The target was a DUF721 domain-containing protein from a Latescibacteria bacterium.

Target sequence: MLRPLGELIELWASSLGIERKLSEWRACSLWEEVVGEAIARNTAVMGIQGGVLVVRVRSAPWRNELFFMKPEILEKLNHRIGRKVVRDIRFVQ

Starting nanobody, numbered sequentially along the chain: DVQLQASGGGSVQAGGSLRLSCVASQNISSFDLLGWYRQVPGSQRERVALIVGKTITYAGSVEGRFTISRDNAKNSIYLQMNNLKPEDSAVYYCRALDDNGYWGQGTQVTVSS

Predicted starting complex, target first:
């Protein structure tokens, strides 16, 4: 049974809020897969708010290395999510 | 306490190749990150190639031309640099990281056009 096209568009639009929340959760869950085991065991994802992923880093040398890697990590995260959800990563100690 | 000794730099014409070596004073299998950075006078040190765990990453400007490798038996990491360009001229530093960060002495690479 096919719904009218306009009704399908409204259902799609109302789901966008859910998709955004799921995409943000996915960004947090994808951290280790994107950065690999070595970086993951020296970091801890604290959460995401307003498109900013907050990551605690074990030491200052690791924080410096991750700062240099940030553009690549952002690109990989958003690519795996399928849309641009993560705007920035804040590395904290 | 960890010493890294870089070597293999030199002068070469554009299009040429060089291989950099870095020998560590201890077993390199214990480091989570190994790699190479470079620095041009007046600029900040920049990443060239890193081995992070099992993952190898390259700066976009060198991808396809440079290859990083390691030899655990010789406690060494290498950077094979092919198709060198004048903008690759810099002091190259090796890097090792576990809980602490260690830098090697630089080795100069000069590429003339």
């Amino acid at each position: 049974m096919l719904r009218p096209l306009g009704e399908l568009i409204e259902l799609w639009a109302s789901s966008l809020g859910i998709e955004r929340k799921l995409s943000e959760w996915r960004a947090c869950s994808l951290w280790e897969e994107v950065v690999g085991e070595a970086i993951a065991r020296n970091t801890a994802v604290m959460g995401i708010q307003g498109g900013v992923l907050v990551v605690r880093v074990r030491s200052a040398p690791w924080r410096n290395e991750l700062f240099f890697m940030k553009p690549e990590i952002l690109e990989k995260l958003n690519h795996r999510i399928g849309r641009k959800v993560v705007r920035d990563i804040r590395f904290v100690q | 306490d960890v010493q890294l000794q870089a070597s293999g730099g030199g002068s070469v014409q554009a299009g040429g190749s060089l291989r950099l070596s870095c020998v560590a004073s201890q077993n390199i299998s214990s480091f989570d990150l190994l790699g190479w950075y470079r620095q041009v006078p007046g600029s900040q040190r920049e990443r060239v190639a890193l081995i992070v765990g099992k993952t190898i990453t390259y700066a976009g400007s060198v991808e396809g031309r440079f290859t990083i490798s390691r030899d655990n038996a010789k406690n060494s990491i290498y950077l094979q640099m092919n198709n060198l360009k004048p903008e690759d001229s810099a002091v190259y530093y090796c890097r090792a990281l576990d809980d602490n960060g260690y830098w090697g002495q630089g080795t100069q690479v000069t590429v003339s056009s």

All structures and effects on binding described here came from computational prediction, not from laboratory tests.

## Mutant 1

V52D+D98N altered the binder's CDR2, where V52 lay against target I39, and CDR3, where D98 made a backbone hydrogen bond to target W62. When these replacements entered the parent sequence (the best design so far, initially the starting one), predicted binding weakened, and they were dropped. No reliable pose emerged; a charge beside hydrophobic I39 may have been costly.

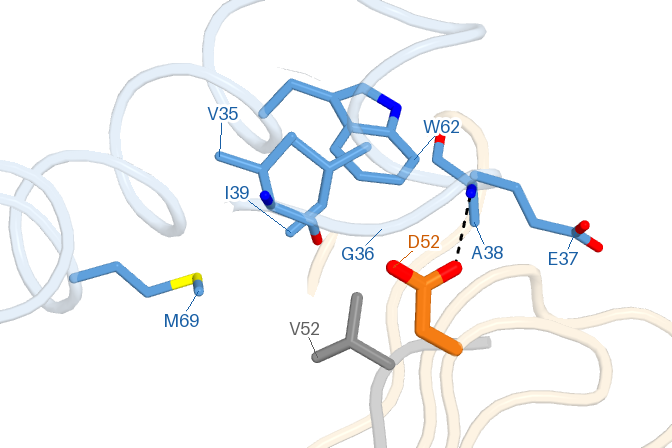
V52D near target I39, with the old side chain gray, the new one orange and target residues blue. In every panel, a dashed line is a polar contact in that particular model; the text counts only contacts that most of the models share.

## Mutant 2

D98N+D99V repeated one replacement and removed the salt bridge between binder D99 and target R58. This mutant was predicted to bind far more strongly and became the parent sequence. N98 kept the backbone bond to target W62, while V99 rested against target R58 and formed a backbone hydrogen bond to target S59. Shedding two negative charges may have helped, though neither replacement was isolated.

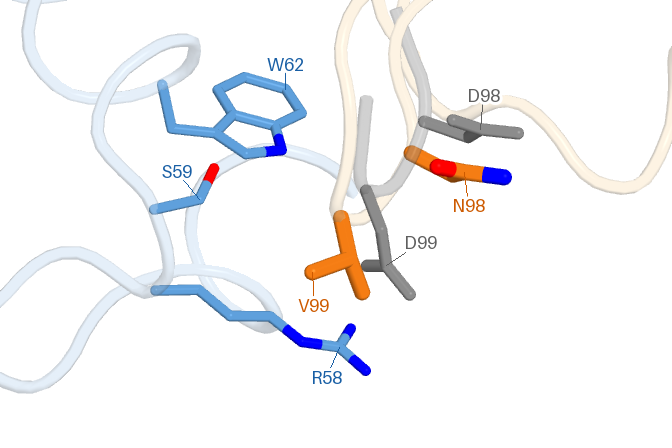
D98N+D99V with target R58, S59 and W62.

## Mutant 3

V52A+T55M shortened the residue against target I39 and lengthened a CDR2 residue with no steady contact. With both acquired, the modelled complex was more stable, and this became the parent sequence. A52 still met I39, M55 reached target V35, I39 and K76, and binder L50 gained target F68 and M69. Together, the replacements probably seated CDR2 better on this largely hydrophobic helical surface.

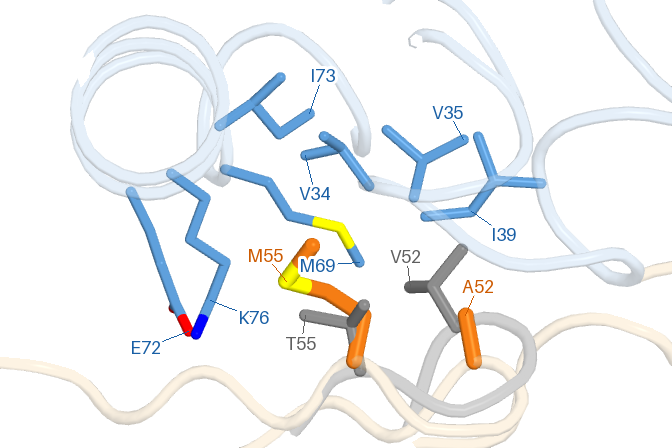
V52A+T55M near target V35, I39 and K76, with the old binder laid onto the new pose.

## Mutant 4

D32Y+V99D restored aspartate beside target R58 and replaced D32 in CDR1, which touched target A38 and W62, paired with R41 and hydrogen-bonded to N42. The mutant was expected to bind far less tightly than the parent sequence and was discarded. Without a dependable pose, contacts could not explain why.

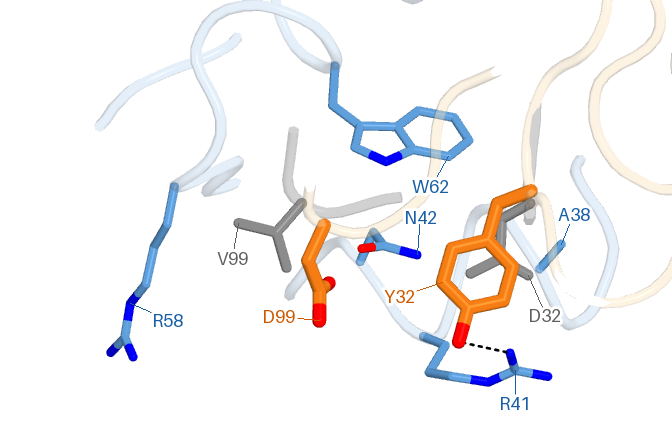
D32Y+V99D with target R41, N42 and R58.

## Mutant 5

L50Y+R95F+L97I changed L50, against target F68 and M69, and two CDR3 residues: R95, salt-bridged to target E65, and L97, against target P61 and W62. The modelled mutant engaged the target less strongly, so the parent sequence stayed. All three new residues touched E65, Y50 with a hydrogen bond, but perhaps could not compensate for the lost charge pair.

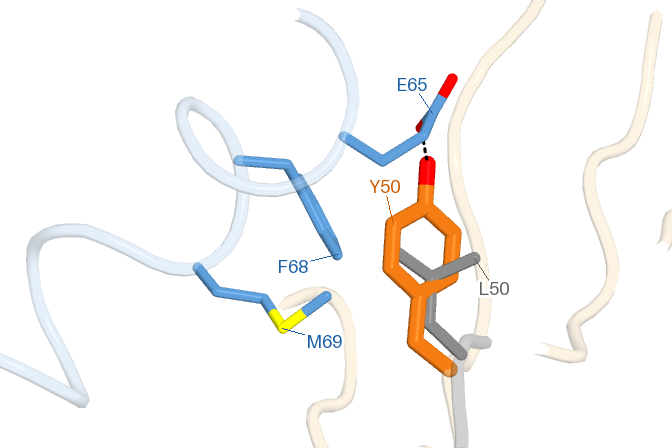
L50Y with target E65, F68 and M69.

## Mutant 6

L33G+G53N removed a CDR1 side chain lying against target W62 and E65 and added one in CDR2, where G53 grazed target A38. Introducing them greatly weakened predicted binding, and neither was kept. N53 met A38 and hydrogen-bonded to the target backbone at E37, but G33 hardly reached W62 and binder L50 lost target F68. Lost hydrophobic packing probably outweighed the new bond.

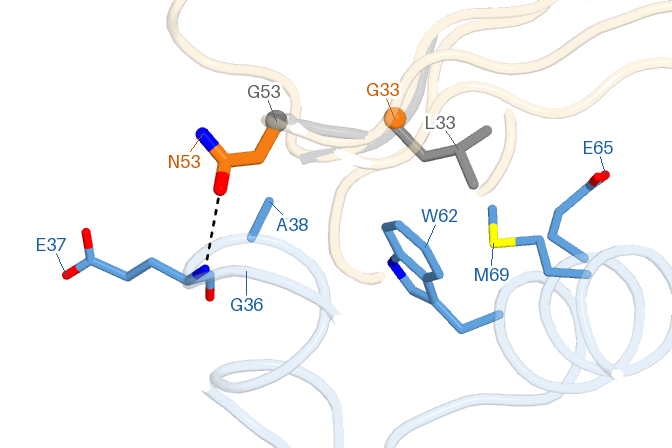
L33G+G53N with target E37, A38, W62 and E65.

## Mutant 7

S30I+D32Y+V99D combined mutant 4's replacements, facing target R41 and R58, with one at S30 in CDR1, which had no steady contact. Predicted binding was stronger, making this the parent sequence. I30 and Y32 only brushed target A38, and D99 had no lasting contact. However, binder F31 gained target E37 and R41, and binder M55 gained target V34. S30I alone distinguished this from mutant 4, so it apparently helped in this background, perhaps by repositioning CDR1.

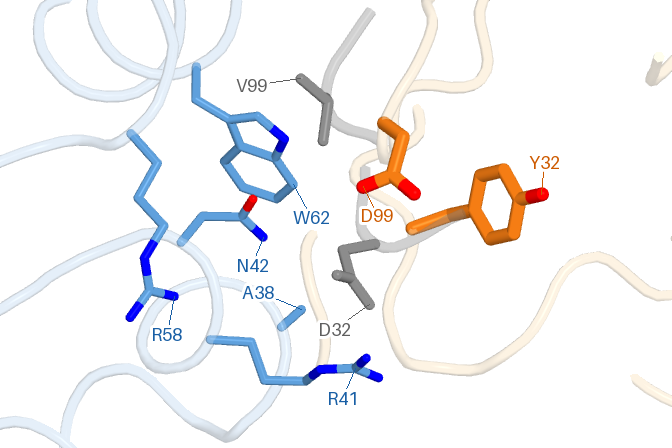
D32Y+V99D with target A38, R41 and R58.

## Mutant 8

Y32I+L50I put isoleucines where Y32 skimmed target A38 and L50 covered target E65, F68 and M69. With these, the complex was predicted to be far less stable, and the parent sequence stood. No credible pose remained. Branching near the backbone may have fitted poorly at either position.

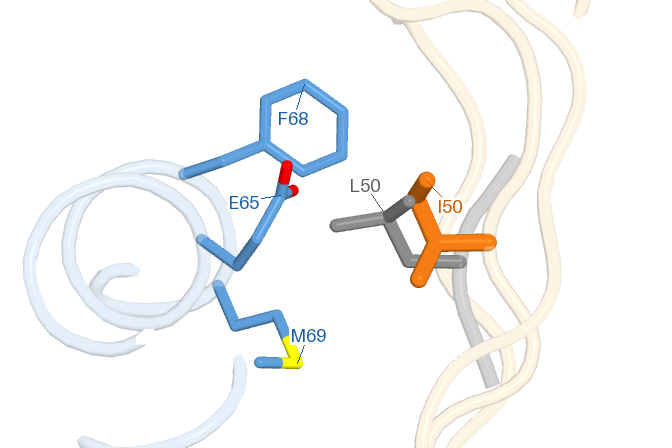
L50I with target E65, F68 and M69.

## Mutant 9

Y32S+Y58I replaced two peripheral tyrosines, Y32 near target A38 and Y58 in CDR2 near target F68. The mutant was expected to bind far less tightly and was set aside. I58 remained marginal, while S32 touched target A38 and W62 and hydrogen-bonded to R41 and N42. Binder F31 lost target E37 and R41, however, and binder M55 lost target V34, suggesting that this packing mattered more than the new bonds.

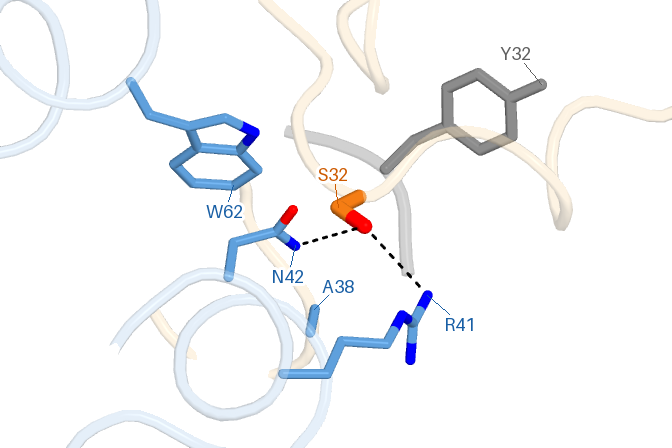
Y32S with target A38, R41, N42 and W62.

## Mutant 10

Y32L+L33M changed adjacent CDR1 residues, one at the edge of target A38, the other against target W62 and E65. In the prediction, the mutant engaged the target far less strongly than the parent sequence, which was retained. The pose was too uncertain to show why, since both new side chains were still hydrophobic.

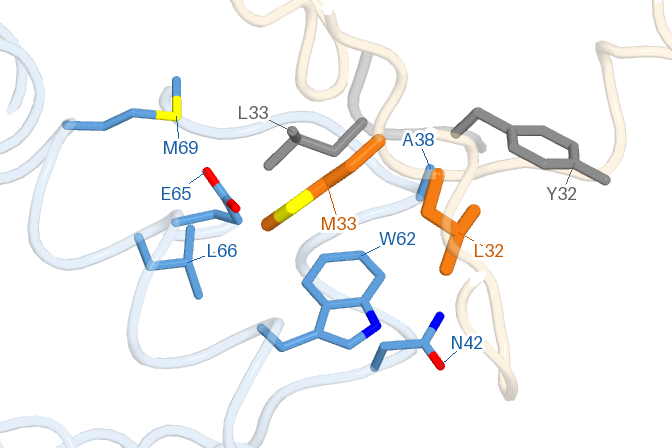
Y32L+L33M with target A38, W62 and E65.

## Mutant 11

I56K+R95K placed lysines at I56 in CDR2, loosely touching target M69 and E72, and at R95, paired with target E65. Adding them sharply weakened predicted binding, and they were rejected. K56 only grazed E72 and K95 kept the salt bridge, but binder F31 again lost target E37 and R41. Preserving the charge was apparently insufficient to preserve the fit.

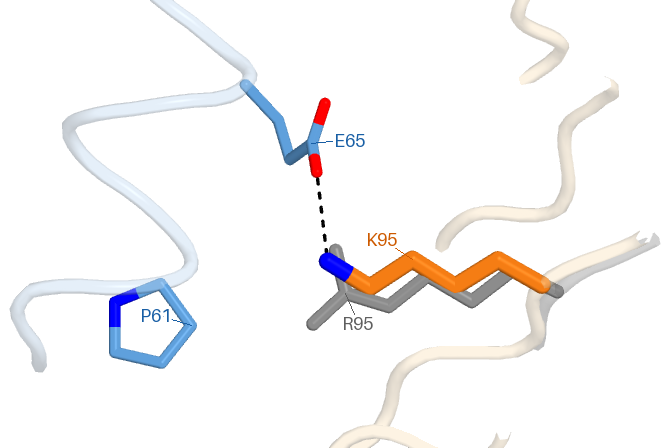
R95K with target P61 and E65.

## Mutant 12

M55Y+T57M changed two CDR2 residues: M55, now spanning target V34, V35, I39, M69, E72, I73 and K76, and T57, against target F68 and M69. The mutant was predicted to bind about as strongly as the parent sequence, which stayed. Y55 kept V35, I39 and M69 and hydrogen-bonded to E72, which M57 also reached. These gains may have offset the narrower packing at 55.

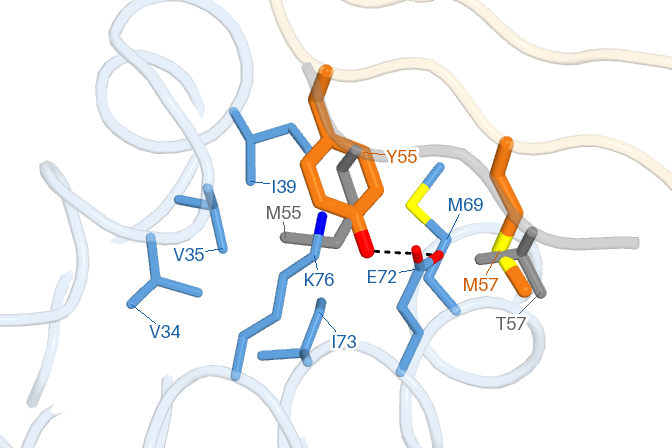
M55Y+T57M with target V35, I39, M69 and E72.

## Mutant 13

A52M+T57W enlarged the residue against target I39 and the one against target F68 and M69. Once they were acquired, the computed complex was far less stable, and both were abandoned. No trustworthy pose was found; the added bulk may have crowded CDR2 off the helices.

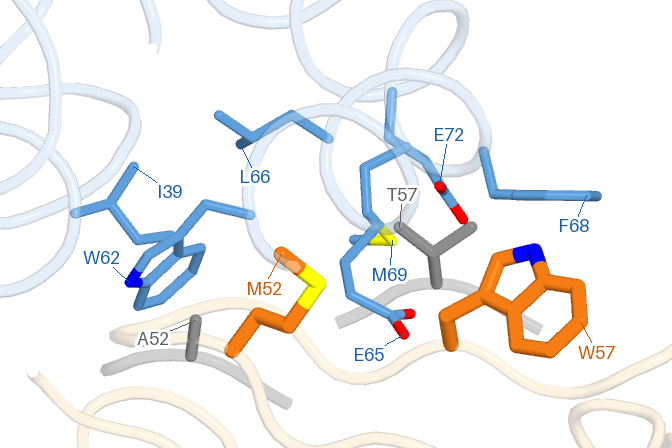
A52M+T57W with target I39, F68 and M69.

## Mutant 14

Y32D+A52V restored the starting residues near target A38 and I39. The mutant was expected to bind far less tightly, leaving the parent sequence unchanged. V52 touched I39, and D32 recovered its salt bridge to target R41 and hydrogen bond to N42. Yet binder F31 lost target E37 and R41, and binder R47 in the framework lost its salt bridge to target E65. As in mutant 9, polar bonds from position 32 seemed to compete with F31's packing.

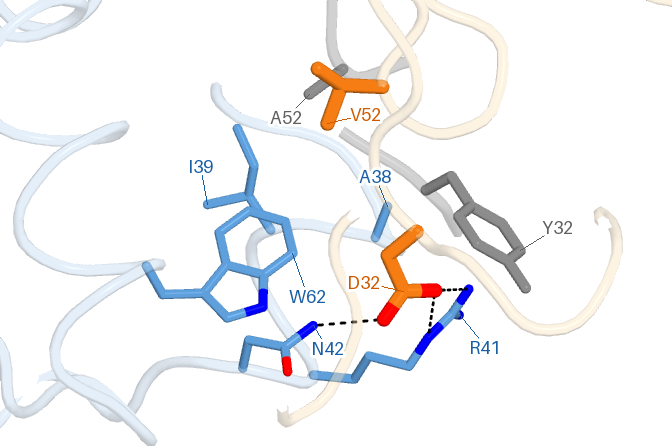
Y32D+A52V with target I39, R41 and N42.

## Mutant 15

L33D+L97I replaced two leucines against target W62, with L33 also touching target E65 and L97 target P61. The modelled mutant engaged the target far less strongly and was not carried forward. It had no convincing pose. Aspartate beside an aromatic ring and a glutamate was the likelier cause, although L97I was not excluded.

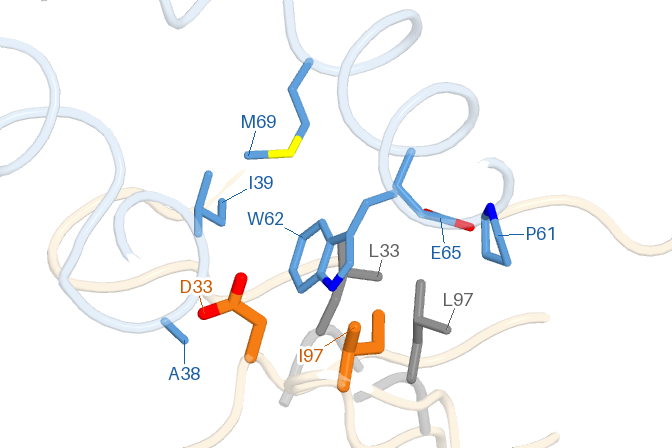
L33D+L97I with target P61, W62 and E65.

## Mutant 16

L50Y+A52W+M55W put aromatics at three CDR2 positions that together covered the target patch around V35, I39, F68 and M69. Their introduction severely weakened predicted binding, and the parent sequence remained. The binder could not be placed reliably, plausibly because the rings overfilled the space.

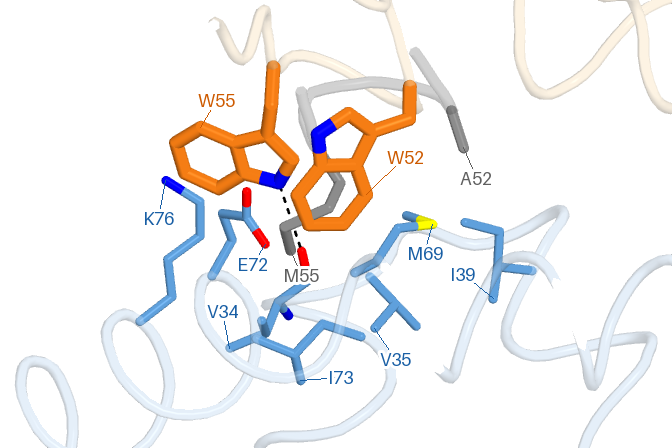
A52W+M55W with target V35, I39 and M69.

## Mutant 17

F31L+T57Q changed F31, against target E37 and R41, and T57, against target F68 and M69. Predicted binding roughly matched that of the parent sequence, which was kept. L31 held the same contacts, suggesting that an aromatic ring was unnecessary. Q57 added target P71 and a hydrogen bond to the target backbone at E72, without evident net benefit.

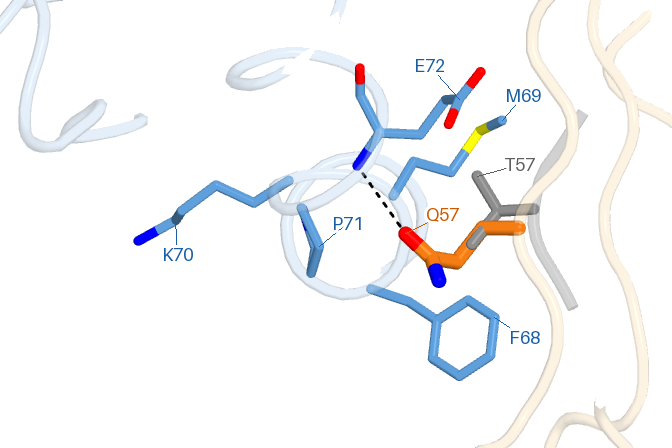
T57Q with target F68, M69, P71 and E72.

## Mutant 18

A52V+M55S enlarged the residue against target I39 and shortened the methionine spanning target V34 to K76 across neighboring helices. With both in place, the complex was predicted to be far less stable, and they were dropped. No pose was dependable. Serine probably left the hydrophobic patch uncovered, and valine may have added crowding.

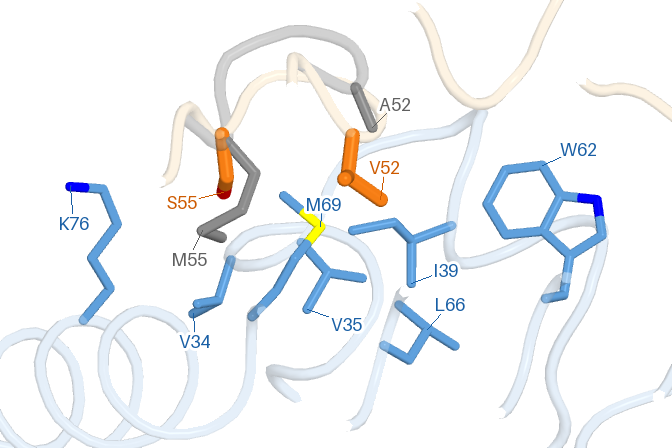
A52V+M55S near target V35, I39 and M69, with the mutant laid onto the earlier design's pose.

## Final design and advice

Mutant 7 was best overall, with a confidently modelled interface and far stronger predicted binding than the start. It carried S30I+D32Y+V52A+T55M+D98N, with position 99 back to aspartate.

Final sequence: DVQLQASGGGSVQAGGSLRLSCVASQNISIFYLLGWYRQVPGSQRERVALIAGKMITYAGSVEGRFTISRDNAKNSIYLQMNNLKPEDSAVYYCRALNDNGYWGQGTQVTVSS

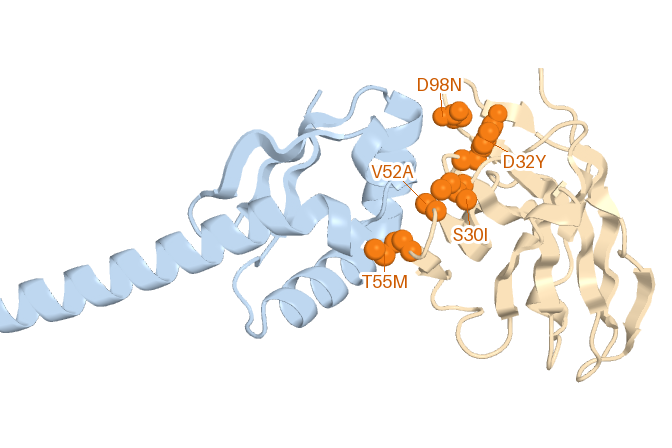
The whole final complex, with the target pale blue, the binder pale orange and side chains differing from the start as orange spheres.

The predictions favored hydrophobic cover of target V35, I39, F68 and M69, using binder leucine at 50, small alanine at 52 and a large side chain, methionine or tyrosine, at 55. Binder position 57 accommodated threonine, methionine or glutamine. Around target W62, they favored binder L33 and L97 and the backbone bond from N98. Target E65 was best met by salt bridges from binder R47 and R95 and a hydrogen bond from framework Y37. Target E37 and R41 suited binder phenylalanine or leucine at 31, apparently supported by I30 and Y32 together.

The predictions argued against bulk or charge at binder position 52, replacing L33, L50 or R95, shortening M55, and gaining polar bonds at 32 at the expense of F31's packing. Because replacements were tested in combination, these preferences remained inferences.